The target is a phospholipid-binding protein from Lactobacillaceae: MKITVKLNQGQLPKKYGKFGDAADFKGAYPLRSFPISIYEQPAQTVSFALTLIDPDSIPVAGFSWIHWTAANLPGDLTEIPENSSQKPPFSMIQGKNSTASPYIQEKDPLICQHYVGPTPPQGVHNYELRIYALDQKLALAPGFWMNELLHAMEGHILTHQKIILPYRG

The starting design is a helical minibinder of 81 residues: NRRVRRRYEKSKRLIRRGDDFLGALVNIGMLAMLMEAAGYSREEIREALRELLEEAEALPEQNRFSEGVKKHIRKLMEQFR

Structure prediction before any mutation:
């Protein structure tokens, strides 16, 4: 299985994070998810799951930042289109990101249960996108936490791929 | 309390820098929770938050960052009323 995301000069395009268009924000949160292309998934693939995290947030926040989680995407997808988090063109369920943490307590599900784009300070953060090809759909409710996703996938992962998406703050 | 003071100063710096929205929100929330766990009164927690709100209000430029931070602080202050 191969995953690609279009980069601009080796960076996630500005539009998907803190330098995006004002129309793509809710409050201070950039909400436009980037497109993802998927190739050569196992023939038995029933569903996809994904995680997007920022481990470079550890020195600032004390933990990796969860930017997006989703599950039960159709296993025959070849593309996750731009803005699929806010306007899904197929069925999927989405989990909580770190804005739902006790420290922030964001309650608007359009923010805390969707993609929130990169807002790093000066320098580059290396965001980790992981796509999992699964042999079944998962019994998860919308608004799951990432640990629930990781547990639900145990024994069902056919393959997975990680790509690094640099974003300059 | 040394841990409380350090978290307060970090929150103040993040507000002043204005370039790390998620980091600012997390550190301000951590301050309030740390103070509660260390036995500070609700009034003391509200006063620390009020001082951080004043820092955000005093920023020379008001934008999405400052408005989001002020909204977050006001929400926390209501929590400790």
């Amino acid at each position: 299985m191969k995953i690609t995301v279009k980069l601009n000069q080796g960076q996630l395009p500005k539009k998907y994070g803190k330098f995006g268009d004002a129309a793509d924000f809710k409050g201070a949160y950039p909400l436009r998810s980037f497109p993802i292309s998927i190739y050569e998934q196992p023939a038995q693939t029933v569903s996809f799951a994904l995680t997007l995290i920022d481990p470079d947030s550890i020195p600032v926040a004390g933990f990796s930042w969860i930017h997006w989680t989703a599950a039960n995407l159709p296993g025959d997808l070849t593309e996750i289109p731009e803005n699929s988090s806010q306007k899904p063109p197929f069925s999927m369920i989405q989990g909580k990101n770190s804005t739902a943490s006790p420290y922030i307590q964001e309650k608007d599900p359009l923010i805390c249960q969707h993609y929130v784009g990169p807002t790093p300070p000066q320098g580059v953060h290396n965001y980790e996108l992981r796509i999992y090809a699964l042999d079944q759909k998962l019994a998860l409710a919308p608004g799951f936490w990432m640990n629930e996703l990781l547990h639900a996938m145990e024994g069902h992962i056919l393959t997975h791929q990680k790509i690094i998406l640099p974003y300059r703050g | 309390n040394r841990r409380v003071r350090r978290r307060y100063e970090k929150s103040k710096r993040l507000i002043r820098r204005g370039d790390d929205f998620l980091g600012a929100l997390v550190n301000i929330g951590m301050l309030a929770m740390l103070m509660e766990a260390a036995g500070y009164s609700r009034e003391e927690i509200r006063e620390a938050l009020r001082e951080l709100l004043e820092e955000a209000e005093a920023l020379p430029e008001q934008n999405r960052f400052s408005e989001g931070v002020k909204k977050h602080i006001r929400k926390l202050m209501e929590q400790f009323r």

The site is built largely from target loops, which supply Lys18, Phe25, Ala28 and Tyr29, the stretch from Pro102 to Gln105, and Thr119 to Gln122. A target helix adds Val60 and Ala61, and a strand adds Trp65. The binder meets this surface mainly with its second and fourth helices. All the structures and outcomes here are computed predictions, and none has been checked by experiment.

The first mutant carries H72L, in the binder's fourth helix, where the histidine rests against target Ile104. The substitution is predicted to make a stronger binder, and this mutant becomes the incumbent, the design to build on and compare against. Leucine keeps the Ile104 contact, and its nonpolar side chain probably suits that hydrocarbon neighbour better than a polar ring does.

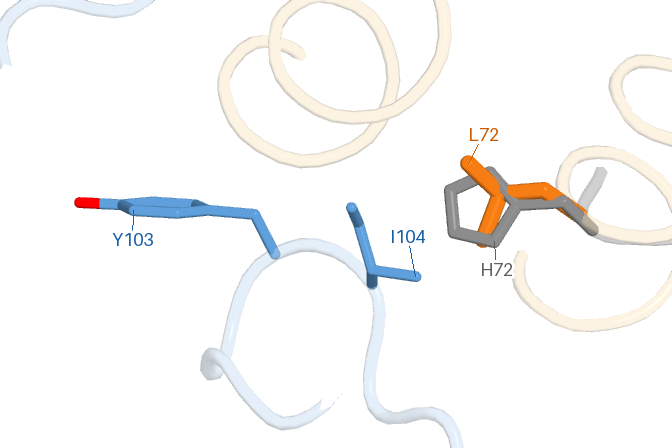
H72L beside target Tyr103 and Ile104, with the old side chain gray, the new one orange and target residues blue. Dashes in these pictures mark polar contacts in a single prediction; the discussion ignores those that don't recur across predictions.

Next come Y8F, F21Y, L22E and L72F together. Binder Tyr8, in the first helix, has no lasting target contact. In the second helix, Phe21 touches target Ala28 and Tyr29 and Leu22 touches target Trp65, while binder Leu72 meets target Ile104. The mutant is predicted to associate more readily than the incumbent, and all four substitutions are kept. Positions 21 and 72 retain their partners, and Glu22 adds hydrogen bonds to target Trp65 and Thr119. These may outweigh repulsion from nearby target Asp54, but no single substitution can be credited.

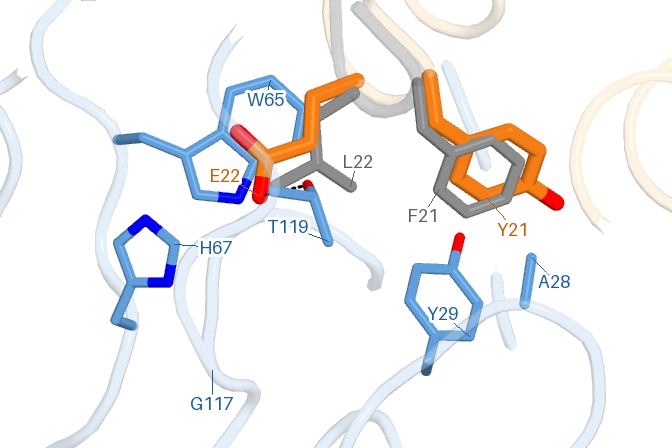
L22E and F21Y among target Ala28, Tyr29, Trp65 and Thr119.

L59A shortens a binder loop residue that has no regular partner on the target. The modelled complex is tighter than the incumbent's, so Ala59 is carried forward. It makes no contact itself, but binder Arg64 now reaches target Ala28, and binder Phe65 reaches target Lys18 and Phe25. The smaller residue may let the start of the fourth helix settle closer.

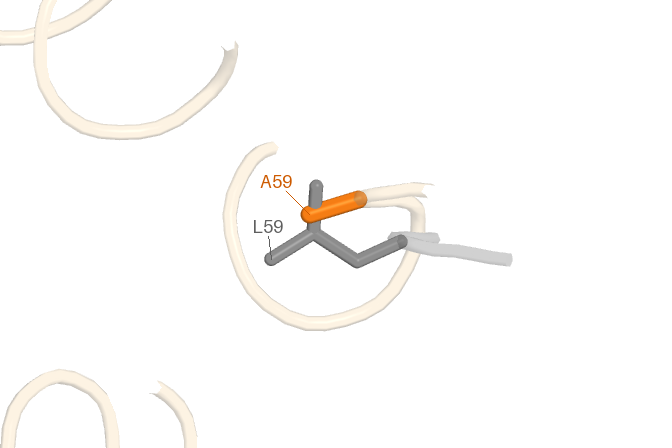
L59A, with no target residue near enough to draw.

Y21L replaces the binder ring lying against target Ala28 and Tyr29. In the prediction it behaves as a severely compromised binder, and Tyr21 stays. Leucine touches the same residues, but binder Glu22 trades its hydrogen bond to target Trp65 for one to His67, and binder Phe65 leaves target Lys18 and Phe25. A broad ring may be needed to seat the surrounding interface.

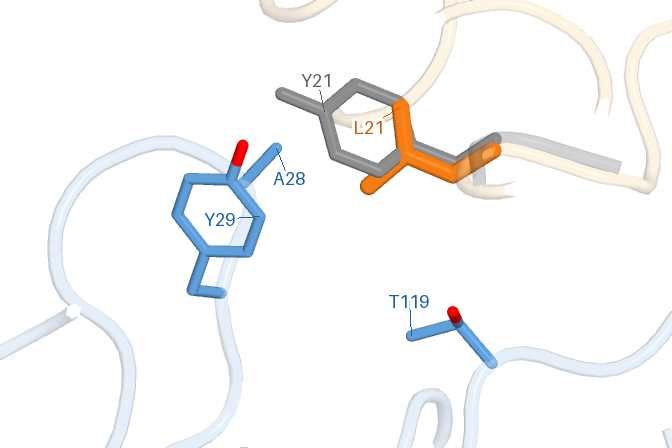
Y21L beside target Ala28, Tyr29 and Thr119.

F65Y adds a hydroxyl to a fourth-helix ring that contacts target Lys18, Phe25, Ala28 and Thr119. This leaves the binder weaker in the model and is not kept. Tyrosine retains only Lys18 and Ala28 of those partners, suggesting that accommodating the polar tip displaces the ring.

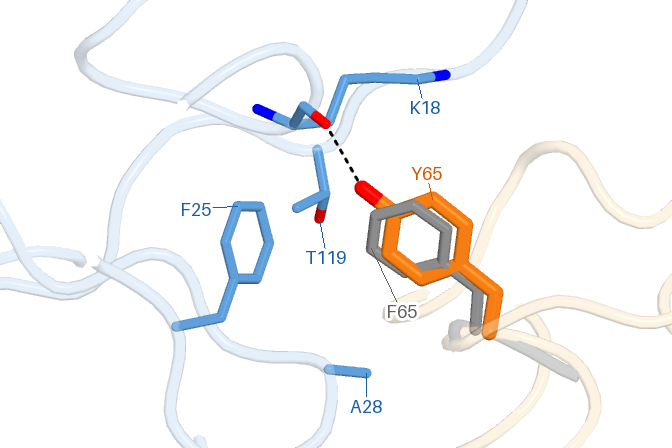
F65Y among target Lys18, Phe25, Ala28 and Thr119.

Another mutant combines L14I, E22Y, G23I and L76V. Binder Leu14 leans on target Val60, which binder Gly23 just grazes. Glu22 bonds to target Trp65 and Thr119, and binder Leu76 brushes target Gln105. The mutant is expected to associate less readily than the incumbent and is dropped. Tyr22 spreads across target Tyr29, Trp65, His67 and Thr119 and bonds to the Gly117 backbone, while Ile23 meets target Val60 and Ala61. However, positions 14 and 76 lose contact, and binder Val26 and Asn27 give up some of theirs. The added bulk may disturb the existing fit.

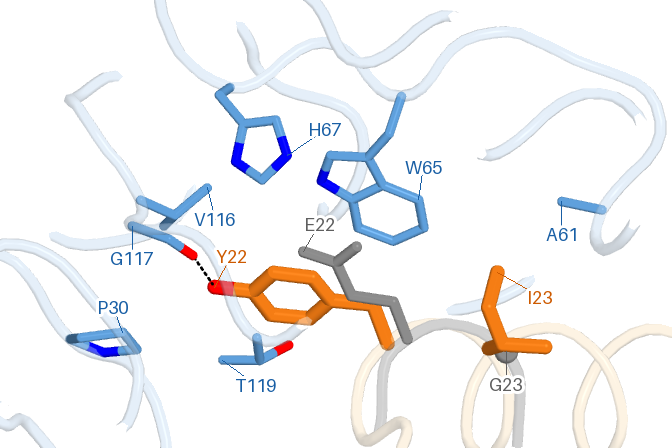
E22Y and G23I near target Ala61, Trp65, His67, Gly117 and Thr119.

R64Y changes a fourth-helix arginine that lies along target Phe25 and Ala28 and hydrogen-bonds to the Gly27 backbone. The predicted complex is far less tight, so Arg64 remains. Tyrosine touches only target Lys18, while binder Lys10 and Leu14 lose target Val60 and binder Asp19 loses its bond to target Lys18. A rigid ring probably cannot reproduce arginine's flexible reach to the backbone.

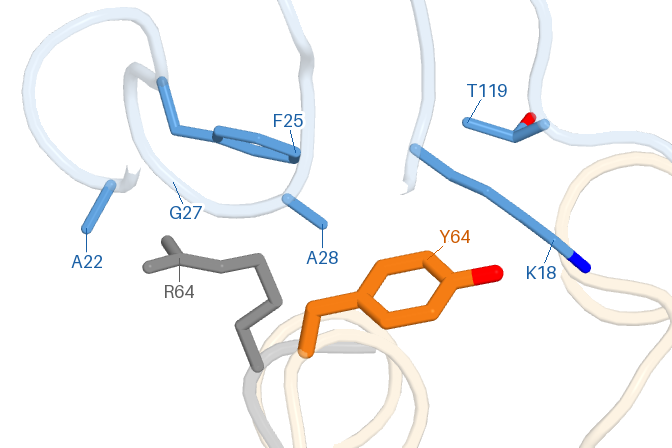
R64Y near target Lys18, Phe25, Gly27 and Ala28.

R42H falls in the binder's third helix, where the arginine has no persistent target contact. The mutant behaves computationally as the incumbent's equal and is not adopted. Histidine finds no partner either, which likely explains the indifference.

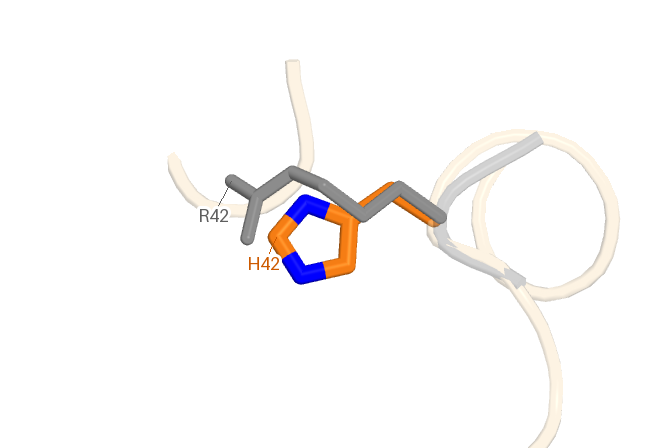
R42H, with no target residue within drawing distance.

E22P, A56V, F72H and Q79E arrive together. Binder Glu22 bonds to target Trp65 and Thr119, and binder Ala56 sits off the interface in the third helix. In the fourth, Phe72 touches target Ile104 and Gln79 bonds to target Gln105. The set leaves a much weaker predicted binder and is discarded. Pro22 still touches target Trp65 but loses the hydrogen bonds. His72 and Glu79 keep their partners, and the histidine adds a bond to the backbone of target Tyr103. The lost bonds and the return of a polar ring at 72 are both plausible causes.

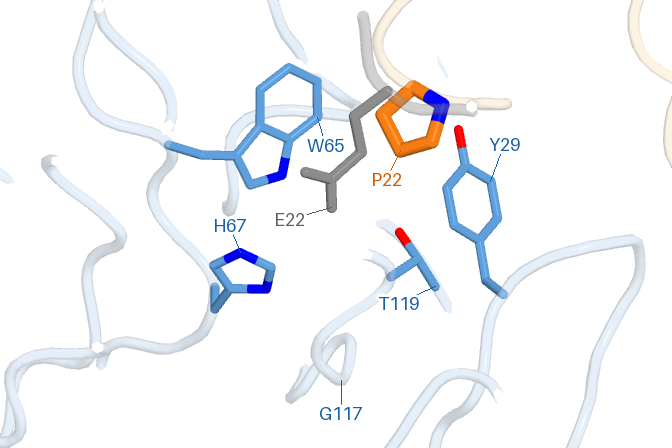
E22P near target Tyr29, Trp65, His67 and Thr119.

G29I puts a branched side chain on the second helix, where glycine only skims target Tyr103. The mutant is predicted to associate far less readily, and glycine stays. No reliable bound arrangement emerges, so there are no new contacts to read. Most likely the helix passes too close to the target to admit isoleucine.

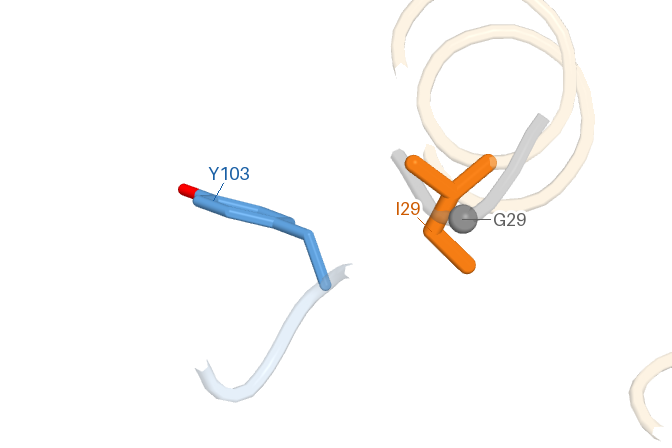
G29I beside target Tyr103.

The next mutant carries N27M, M30W, G68I and F72V. In the second helix, Asn27 bonds to the backbone of target Val60 and Met30 rests on target Tyr103. In the fourth, Gly68 grazes target Ala28 and Phe72 meets target Ile104. The complex is computed to be far weaker, and the incumbent stands. The binder cannot be placed with confidence. Crowding, a lost hydrogen bond or reduced packing at 72 could each contribute.

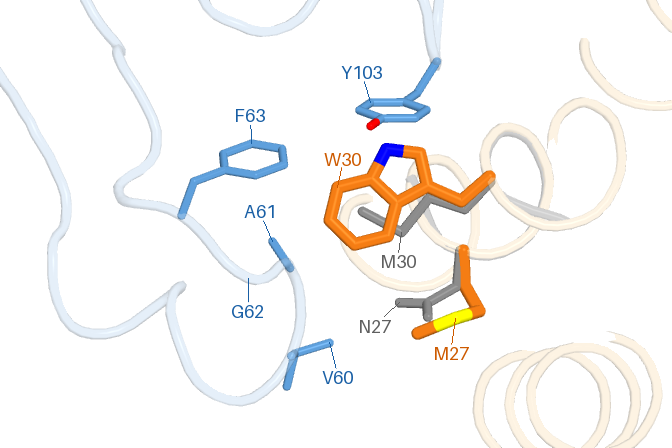
M30W and N27M laid onto the earlier design's pose, near target Val60, Ala61, Phe63 and Tyr103.

G23W installs the largest side chain at a second-helix position that scarcely reaches target Val60. It behaves as a badly compromised binder in the model and is rejected. Tryptophan contacts target Ser57, Val60 and Pro121, but binder Lys10 and Leu14 lose that valine and binder Asp19 loses that proline. The ring seems to displace its neighbours, and the earlier Ile23 mutant is also consistent with limited room here.

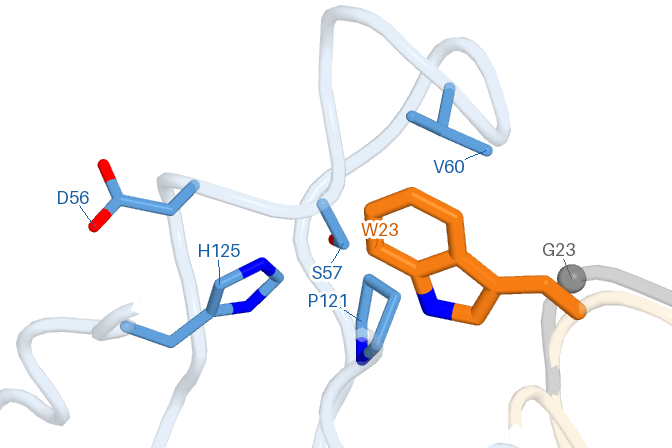
G23W near target Ser57, Val60 and Pro121.

Y21V, G29I, F72L and L76Q are then combined. Binder Tyr21 covers target Ala28 and Tyr29, binder Phe72 touches target Ile104, and binder Gly29 and Leu76 lightly meet target Tyr103 and Gln105, respectively. The substitutions leave predicted binding much weaker, and none is kept. Again there is no dependable pose. G29I did this alone and may be sufficient, though losing the ring at 21 could add to the harm.

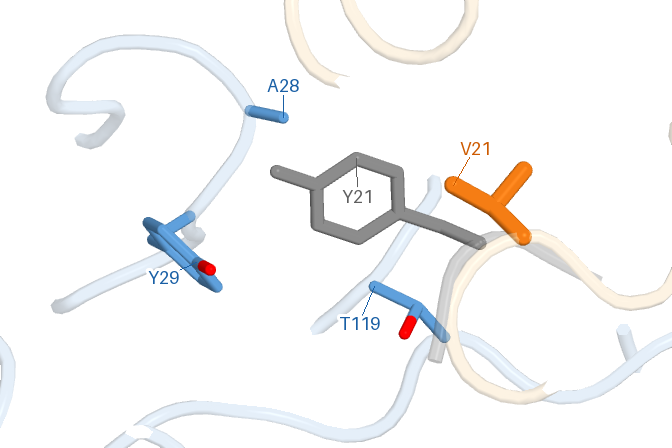
Y21V laid onto the earlier design's pose, beside target Ala28, Tyr29 and Thr119.

E22Q removes the charge from the binder glutamate that bonds to target Trp65 and Thr119 near Asp54. The mutant is expected to associate about as readily as the incumbent, so Glu22 stays. Glutamine keeps the bond to the threonine and touches the tryptophan without bonding to it. Relief from repulsion may offset that loss, and the charge itself appears dispensable.

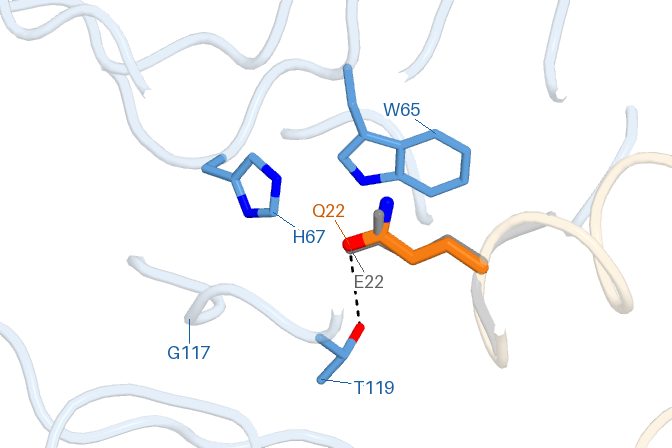
E22Q near target Trp65, His67, Gly117 and Thr119.

E9R, D19S, Y21L and A37R make up another mutant. Binder Glu9 and Ala37 have no stable target contacts, and Tyr21 sits on target Ala28 and Tyr29. Asp19, in a binder loop, touches target Pro121 and makes backbone-mediated hydrogen bonds with target Lys18 and Gln122. The modelled complex is much less tight, and the set is dropped. Ser19 makes only glancing contacts, and Leu21 keeps only target Ala28. Since Y21L was very damaging alone, the serine's share is uncertain.

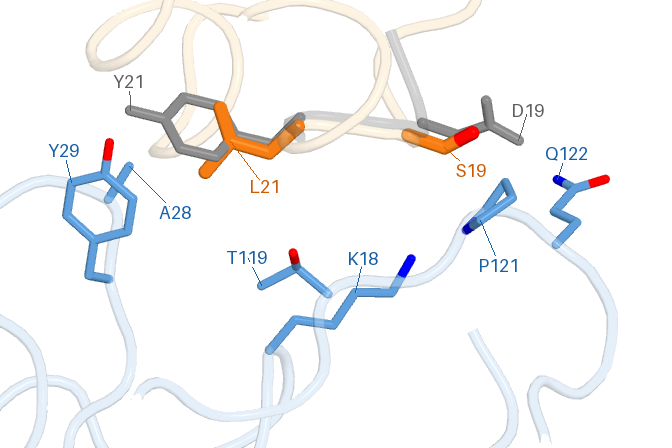
D19S and Y21L near target Lys18, Ala28, Tyr29, Pro121 and Gln122.

The best design overall, predicted to bind far better than the start, carries Y8F, F21Y, L22E, L59A and H72F: NRRVRRRFEKSKRLIRRGDDYEGALVNIGMLAMLMEAAGYSREEIREALRELLEEAEAAPEQNRFSEGVKKFIRKLMEQFR

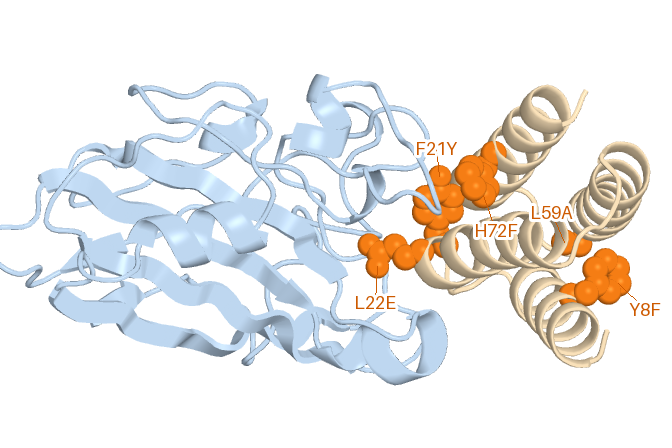
The final complex, with the target pale blue, the binder pale orange and side chains that differ from the start as orange spheres.

Against this target, the predictions favor an aromatic ring at binder position 21 for target Ala28 and Tyr29, with arginine at 64 and phenylalanine at 65 around target Phe25. They favor glutamate or glutamine at 22 to bond with target Thr119, a hydrophobic residue such as leucine or phenylalanine at 72 for target Ile104, and alanine over leucine in the loop at 59.

The best design also retains nonpolar Leu25, Val26, Met30 and Met33 around target Tyr103 and Ile104, and hydrogen bonds from binder Lys10, Asp19, Asn27, Lys75 and Gln79, although none of these was varied alone. The predictions argue against leucine at binder position 21, tyrosine at 64 or 65, and bulky replacements for Gly23 and Gly29, where a close fit seems to depend on the binder staying small.